Tuning a nanobody against a DUF385 domain-containing protein

The target is a DUF385 domain-containing protein from the Terrabacteria group: MLTLEVRGRTSGKIITFPLVVTPIEDQRYLVSMLGNDAQWVKNVRAASGKAYIRCGKRTEVRLEDVPAQQRPPILKKYLQRAPGARPHIPVNKDAPLVEFEKVAADYPVFRIIPVS

The starting nanobody is: QVQLQESGGGLVMTGGSLRLSCAVSGRTDSIITMAWFRQAPGKEREFVSGMGWKKDHSYSADSVKDRFTISRDKTKNTVYLQMNSLKPEDTAVYYCAAEGEGYEGYGFRPEEFAYWGQGTQVTVSS

Predicted structure:
């Protein structure tokens, strides 16, 4: 788990909350089980992906929106790591990737790119 | 504010069925997940079954997934737990709970749920 810090698009204040990290090989991703209307998703997009993550150390990052076509393997890994998402994403965690393709556009995925 | 009220508990024989109800009121538009938990004497509160508030998808603990079904009636703002093939080990106080904002996808731990009912007793006898 890490803490996301992003500027609130209406308030201008920094909004913080914990999110599950989905690692695949040497890349890390954030997924929204609540979809495109989640407040943190809207804030990230309004900030053009500018954010910080905290896992002990606070690190400046850019959150890159992953196109829907690339989301399925990430969503599948996410469901394995995030049991609380299972009532929100209508695909079994063990389903073939083609089933995740059917819903991929509904569930935003962001790649975490460190700003060094 | 969300208020939750359970009903439908009682005494039932092994193999019987019960349907628990949870009346949901207040600011229901803030709810993300509804869940049933249970707590047997001397044990920790444990997750039973949950569903997303906006979608009719659900997830149940392995110990009950073939016997218990969570559902809701949107016209009555009521969540149900249909319990079939009851066993003595299902004896517990059953709680309805609601998750709001603050956690996304991590798990079904009690601390992730902000709103709780008072509980309803289910007793399964031989």
């Amino acid at each position: 788990m890490l803490t996301l810090e992003v500027r609130g698009r209406t308030s201008g204040k920094i909004i913080t909350f914990p999110l599950v990290v989905t690692p695949i090989e040497d890349q890390r991703y954030l997924v929204s089980m609540l979809g495109n209307d989640a407040q943190w998703v809207k804030n990230v997009r309004a900030a053009s992906g500018k954010a910080y993550i905290r896992c002990g150390k606070r690190t400046e990052v850019r959150l890159e929106d992953v196109p829907a076509q690339q989301r399925p393997p990430i969503l599948k890994k996410y469901l394995q790591r995030a049991p609380g998402a299972r009532p929100h994403i209508p695909v079994n965690k063990d389903a073939p990737l083609v089933e995740f393709e059917k819903v991929a556009a509904d569930y935003p995925v962001f790649r975490i790119i460190p700003v060094s | 504010q969300v208020q939750l009220q359970e009903s439908g508990g009682g005494l039932v024989m092994t193999g019987g069925s019960l349907r628990l109800s949870c009346a949901v009121s207040g600011r229901t538009d803030s709810i993300i997940t509804m869940a049933w938990f249970r707590q047997a004497p001397g044990k920790e509160r444990e997750f039973v079954s949950g569903m997303g508030w906006k979608k009719d998808h659900s997830y149940s603990a392995d110990s009950v997934k073939d016997r218990f079904t969570i559902s809701r009636d949107k016209t009555k703002n009521t969540v149900y737990l249909q319990m079939n093939s009851l066993k003595p080990e299902d004896t517990a106080v059953y709680y309805c709970a609601a998750e709001g904002e603050g956690y996304e996808g991590y798990g079904f731990r009690p601390e992730e749920f902000a709103y709780w009912g008072q509980g309803t007793q289910v007793t399964v006898s031989s």

Residues are numbered sequentially along each chain, without an antibody numbering scheme. All structures and binding effects described here are computed, and none has been measured.

One part of the site runs from target Pro83 to Pro90, with Tyr107 nearby. Here binder Thr33 in CDR1 hydrogen-bonds to His88, while His57 and Tyr59 in CDR2 and Phe108 in CDR3 gather around Pro87. The other part includes target Met1, Pro18, Val20, Ser32 to Leu34, and Trp40, and meets binder Ile32 in CDR1 and Tyr103, Glu104 and Tyr106 in CDR3. Each step mutates the template, the best design so far, and is compared with it.

The first step, Lys55→Met in CDR2, leaves predicted affinity about the same. Lysine hydrogen-bonds to target Tyr107, whereas methionine rests against target His88. A polar contact seems to be traded for a nonpolar one of similar value, and the template keeps lysine.

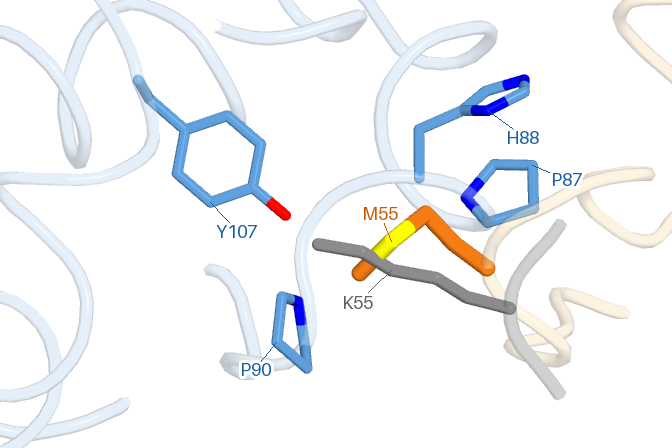
Lys55→Met near target Pro87, His88 and Tyr107, with the old side chain gray, the new one orange and target residues blue. In every panel, a dashed line is a polar contact in that particular model; only those that persist from model to model count as bonds in the text.

Next, Tyr59→Asp with Gly105→Asn gives a predicted loss. Tyr59 hydrogen-bonds to target Arg86 and lies against both it and Pro87, while Gly105 in CDR3 grazes target Val20, Met33, Tyr78 and Ala82 to Ala85. The variant cannot be placed reliably. Removing the ring or crowding the glycine's niche could each be responsible.

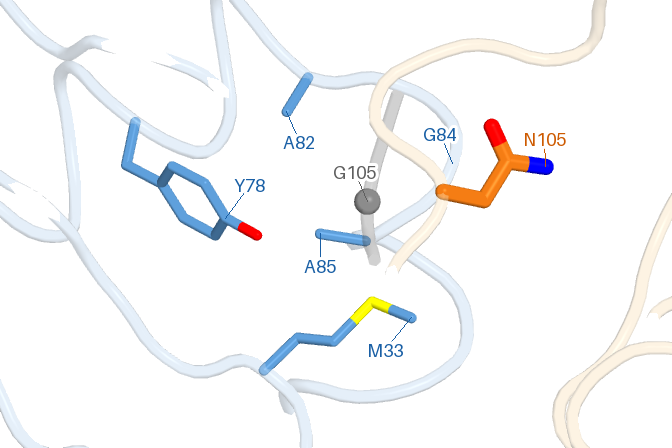
Gly105→Asn among target Met33, Tyr78, Ala82, Gly84 and Ala85.

With Ile32→Leu and Lys55→Asn, predicted affinity is much lower. The original residues touch target Leu34 and bond to Tyr107, respectively, and the new contacts are uncertain. Since methionine is tolerated at 55, losing that bond alone seems an insufficient explanation, but the two mutations cannot be separated.

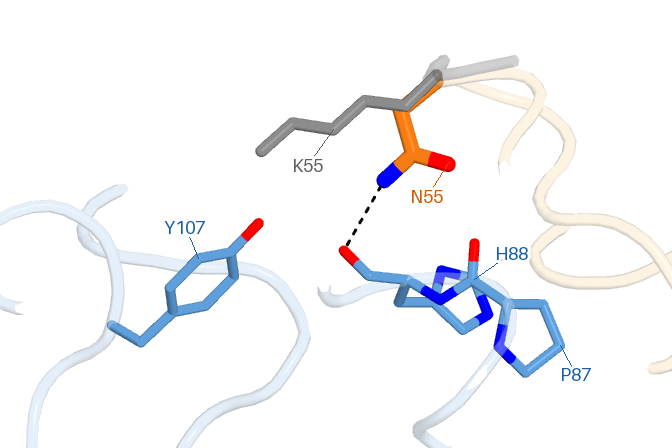
Lys55→Asn beside target Pro87, His88 and Tyr107.

Ile32→Tyr alone is expected to hurt. No dependable binding geometry emerges, but the contact with target Leu34 may suit a compact, branched side chain better than a large ring.

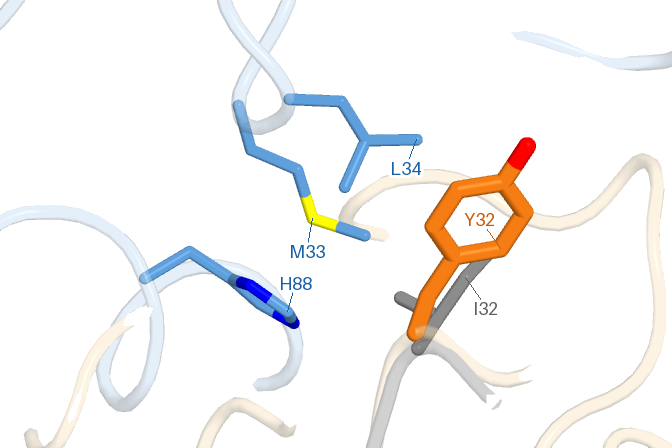
Ile32→Tyr with target Met33, Leu34 and His88.

After His57→Tyr, the modelled interface deteriorates sharply. Histidine fits against target Pro87 and Pro90. The longer tyrosine may not fit there, though the variant's placement is too uncertain to confirm this.

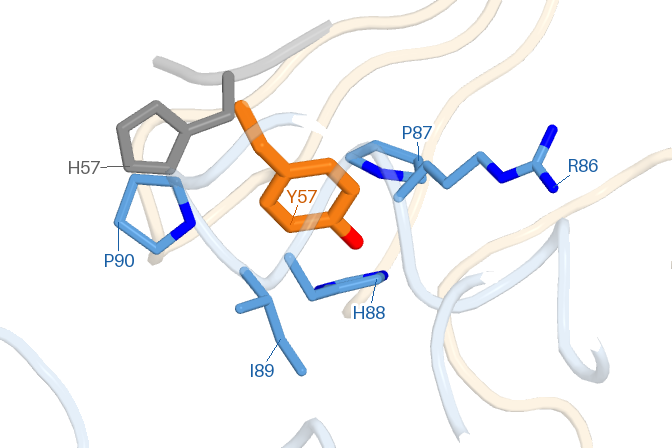
His57→Tyr laid onto the earlier design's pose, beside target Arg86 to Pro90.

Combining Ile32→Glu with Gly105→Tyr brings a large predicted loss. One puts a charge where isoleucine meets hydrophobic target Leu34, and the other puts a ring in the glycine's narrow space. Either could be costly, and there is no trustworthy structure to consult.

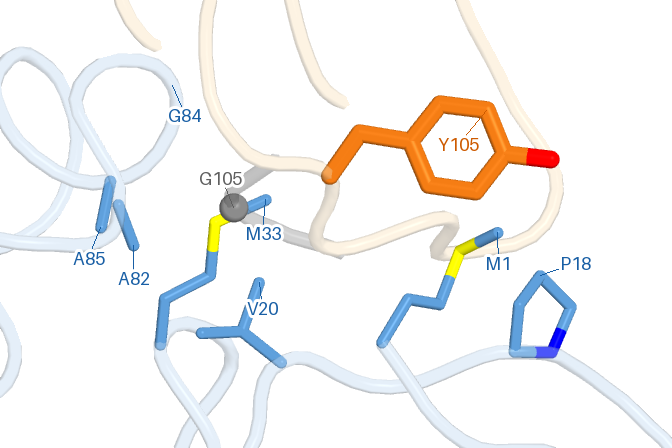
Gly105→Tyr laid onto the earlier design's pose, near target Val20, Met33, Ala82 and Gly84.

Tyr106→Phe is expected to help. Tyrosine contacts target Met1 and Val20. Phenylalanine keeps both, adds Pro18 and Leu19, and forms a hydrogen bond between its backbone and that of target Gly84. Removing the hydroxyl probably lets the ring settle into this nonpolar patch. Although binder Glu104 loses its packing against target Trp40, the variant becomes the template.

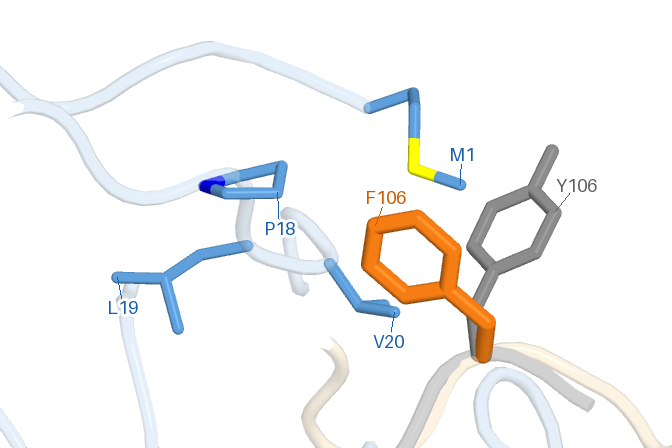
Tyr106→Phe against target Met1, Pro18, Leu19 and Val20.

Phe106→Val together with Phe108→Asn lowers predicted affinity greatly. In the template, the first ring covers the Val20 patch and the second lies on target Pro83, Gly84 and Pro87. The new contacts cannot be assigned, but both replacements offer less nonpolar surface, a plausible cause.

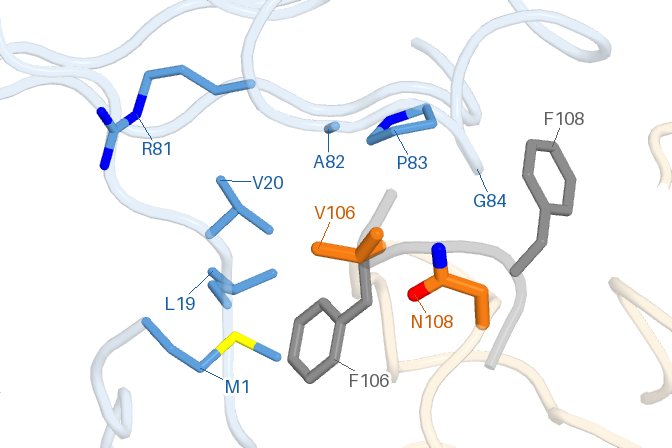
Phe106→Val and Phe108→Asn with target Met1, Leu19, Val20, Pro83 and Gly84.

With Gly52→Ala in CDR2, the modelled interface improves. Glycine makes a main-chain hydrogen bond to target Pro87, whereas alanine leans on target His88. The added methyl group may fill a small gap, and Ala52 joins Phe106 in the template.

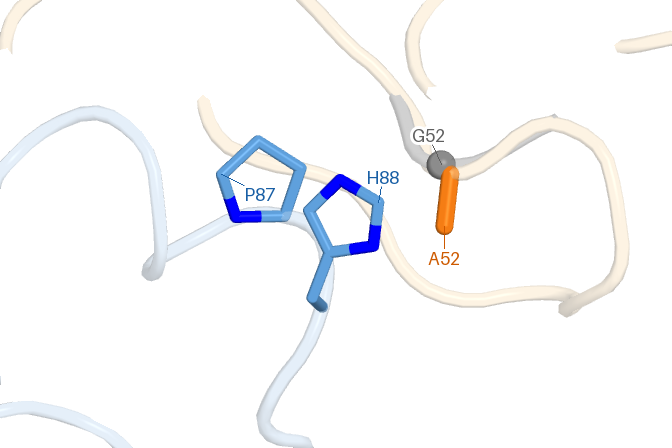
Gly52→Ala beside target Pro87 and His88.

The pair His57→Asn and Glu104→Asp is expected to hurt. Asparagine retains histidine's proline contacts and its bonds to the target backbone at Arg86 and Ile89, adding one at Pro87. The change at 104 is greater. In this template glutamate bonds to target Ser32, Trp40 and the Met33 backbone, while aspartate bonds instead to Tyr78 and, backbone to backbone, Pro18. Being one methylene shorter, it probably cannot reach the original partners, although this step does not isolate its effect.

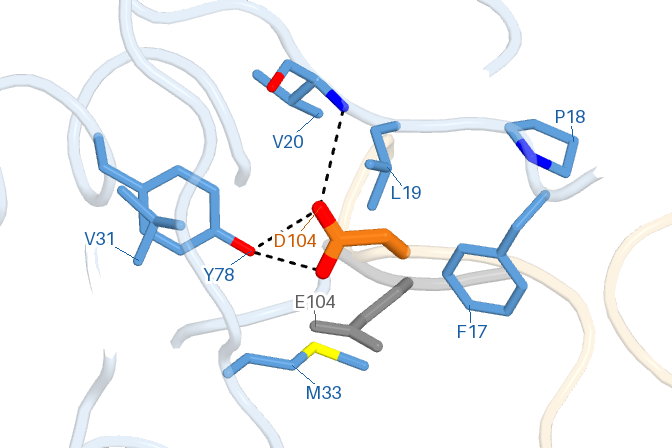
Glu104→Asp among target Phe17, Pro18, Leu19, Met33 and Tyr78.

Gly105→Arg produces a large predicted loss. Arginine only brushes target Met1 and Val20, leaving most of glycine's neighbours behind. Binder Glu104 also loses its bond to target Ser32, and Phe106 its contact with Pro18. This suggests that a bulky side chain displaces the loop, consistent with both earlier variants at 105.

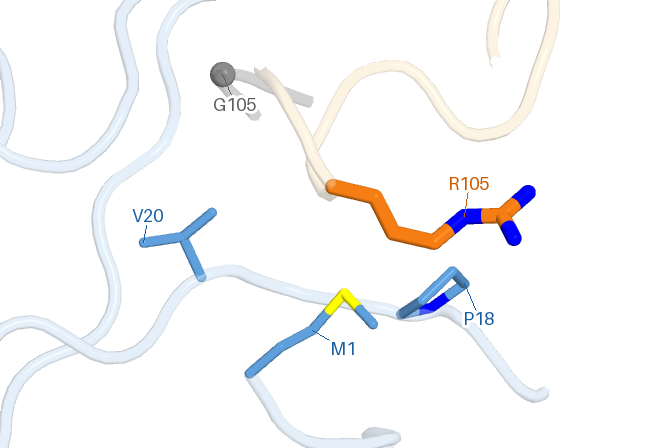
Gly105→Arg near target Met1, Pro18 and Val20, with the old binder laid onto the new pose.

Predicted affinity is far lower with Phe106→Asp. Aspartate bonds to target Tyr78 and the Val20 backbone but gives up the ring's contacts with Met1, Pro18 and Leu19. CDR2 gains some contacts, while its His57 loses those with target Ile89 and Pro90. The new hydrogen bonds probably cannot repay the cost of removing a ring and burying a charge.

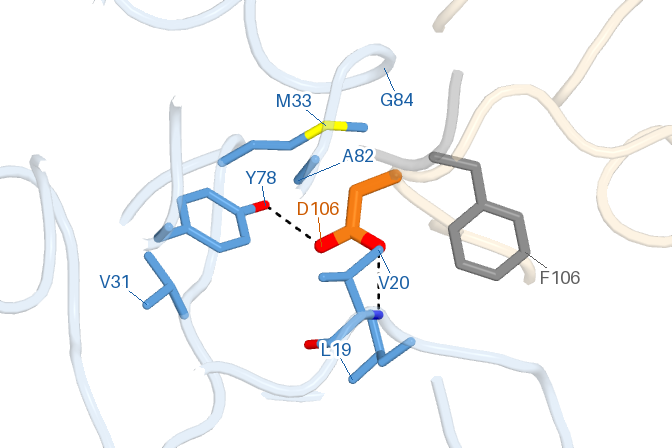
Phe106→Asp among target Leu19, Val20, Met33, Tyr78 and Ala82.

On making Phe108→His, the modelled interface deteriorates. Phenylalanine spans target Pro83, Gly84 and Pro87, but histidine reaches only Pro83. A smaller, more polar ring seems a poorer cover for these prolines.

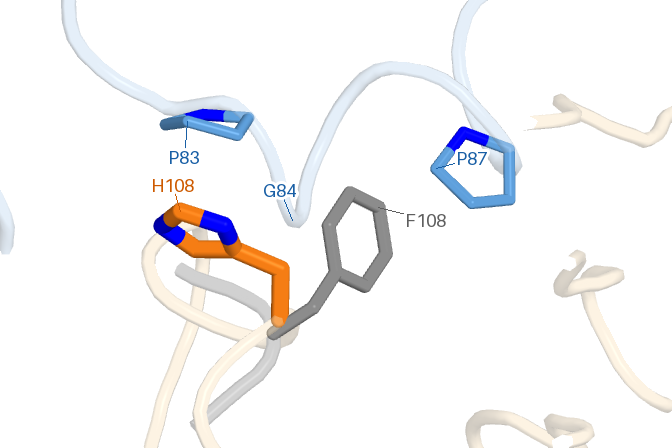
Phe108→His over target Pro83, Gly84 and Pro87.

Tyr59→Trp results in a predicted loss. Tryptophan still lies against target Arg86 and Pro87 but lacks tyrosine's hydrogen bond to Arg86. Either the missing bond or the larger ring may account for it.

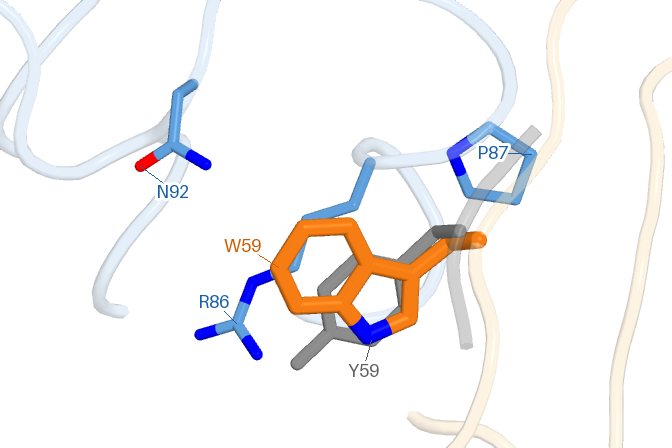
Tyr59→Trp near target Arg86, Pro87 and Asn92.

With Tyr103→Arg and Phe108→Leu, predicted affinity is higher. Tyr103 only skims target Met33 in this template, whereas arginine rests on Pro18. Leucine preserves the contacts with target Pro83, Gly84 and Pro87, suggesting that aromaticity is unnecessary there. Binder Tyr59 loses its bond to target Arg86, so that bond appears dispensable. Neither mutation can be credited alone, and both enter the template.

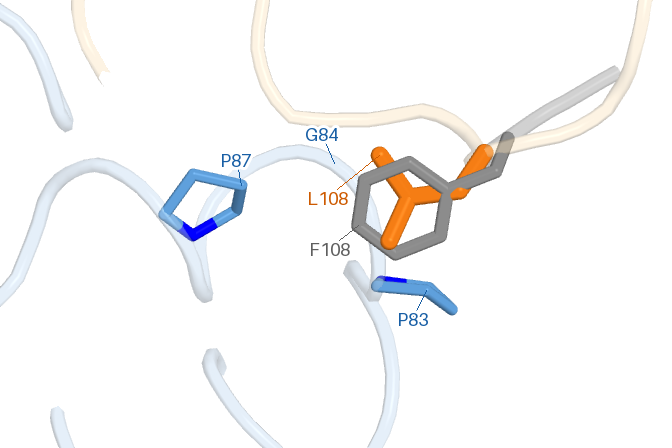
Phe108→Leu over target Pro83, Gly84 and Pro87.

Leu108→Tyr is expected to hurt badly. Tyrosine keeps leucine's packing partners and adds a bond to the target Pro83 backbone, and binder Tyr59 regains its bond to Arg86. These contacts do not explain the loss.

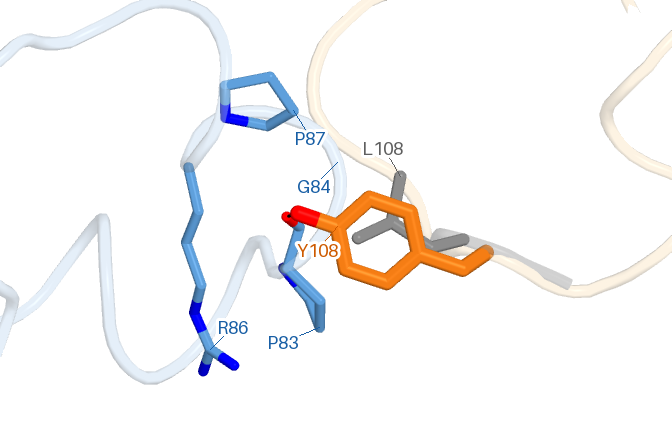
Leu108→Tyr with target Pro83, Gly84, Arg86 and Pro87.

The best design carries Gly52→Ala, Tyr103→Arg, Tyr106→Phe and Phe108→Leu. Its interface is modelled with confidence, and it shows a large predicted gain over the start. Its sequence is: QVQLQESGGGLVMTGGSLRLSCAVSGRTDSIITMAWFRQAPGKEREFVSGMAWKKDHSYSADSVKDRFTISRDKTKNTVYLQMNSLKPEDTAVYYCAAEGEGREGFGLRPEEFAYWGQGTQVTVSS

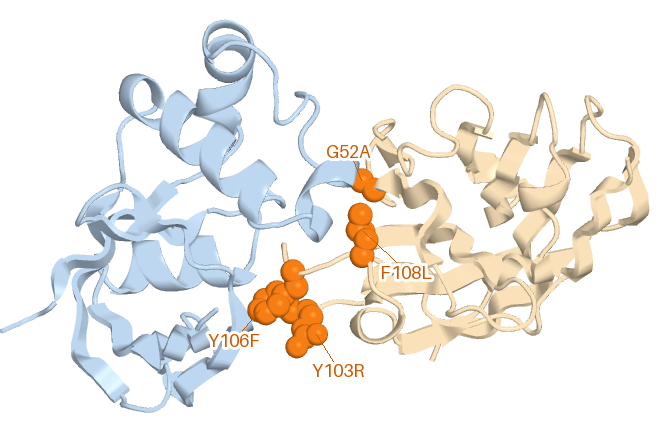
The final complex, with the target pale blue, the binder pale orange and side chains that differ from the start as orange spheres.

Against this target, the predictions favor a CDR3 that combines nonpolar cover with a polar anchor. Binder position 106 prefers phenylalanine against target Met1 and Pro18 to Val20, and 108 prefers leucine or phenylalanine over Pro83, Gly84 and Pro87. Glu104 has the length to reach target Ser32, Trp40 and the Met33 backbone, and Gly105 lets the loop lie close. Arg103, on target Pro18, is supported only in combination with Leu108.

Around target Arg86 to Pro90, the favored binder residues are Thr33 for its hydrogen bond, a small Ala52, and the rings of His57 and Tyr59. Ile32 suits target Leu34, and position 55 accepts lysine or methionine. The predictions argue against larger aromatics at 32, 57 and 59, bulk at 105, a negative charge at 106, polar rings at 108 and, less certainly, a shorter acid at 104. Added hydrogen bonds alone are a poor guide to predicted affinity on this surface.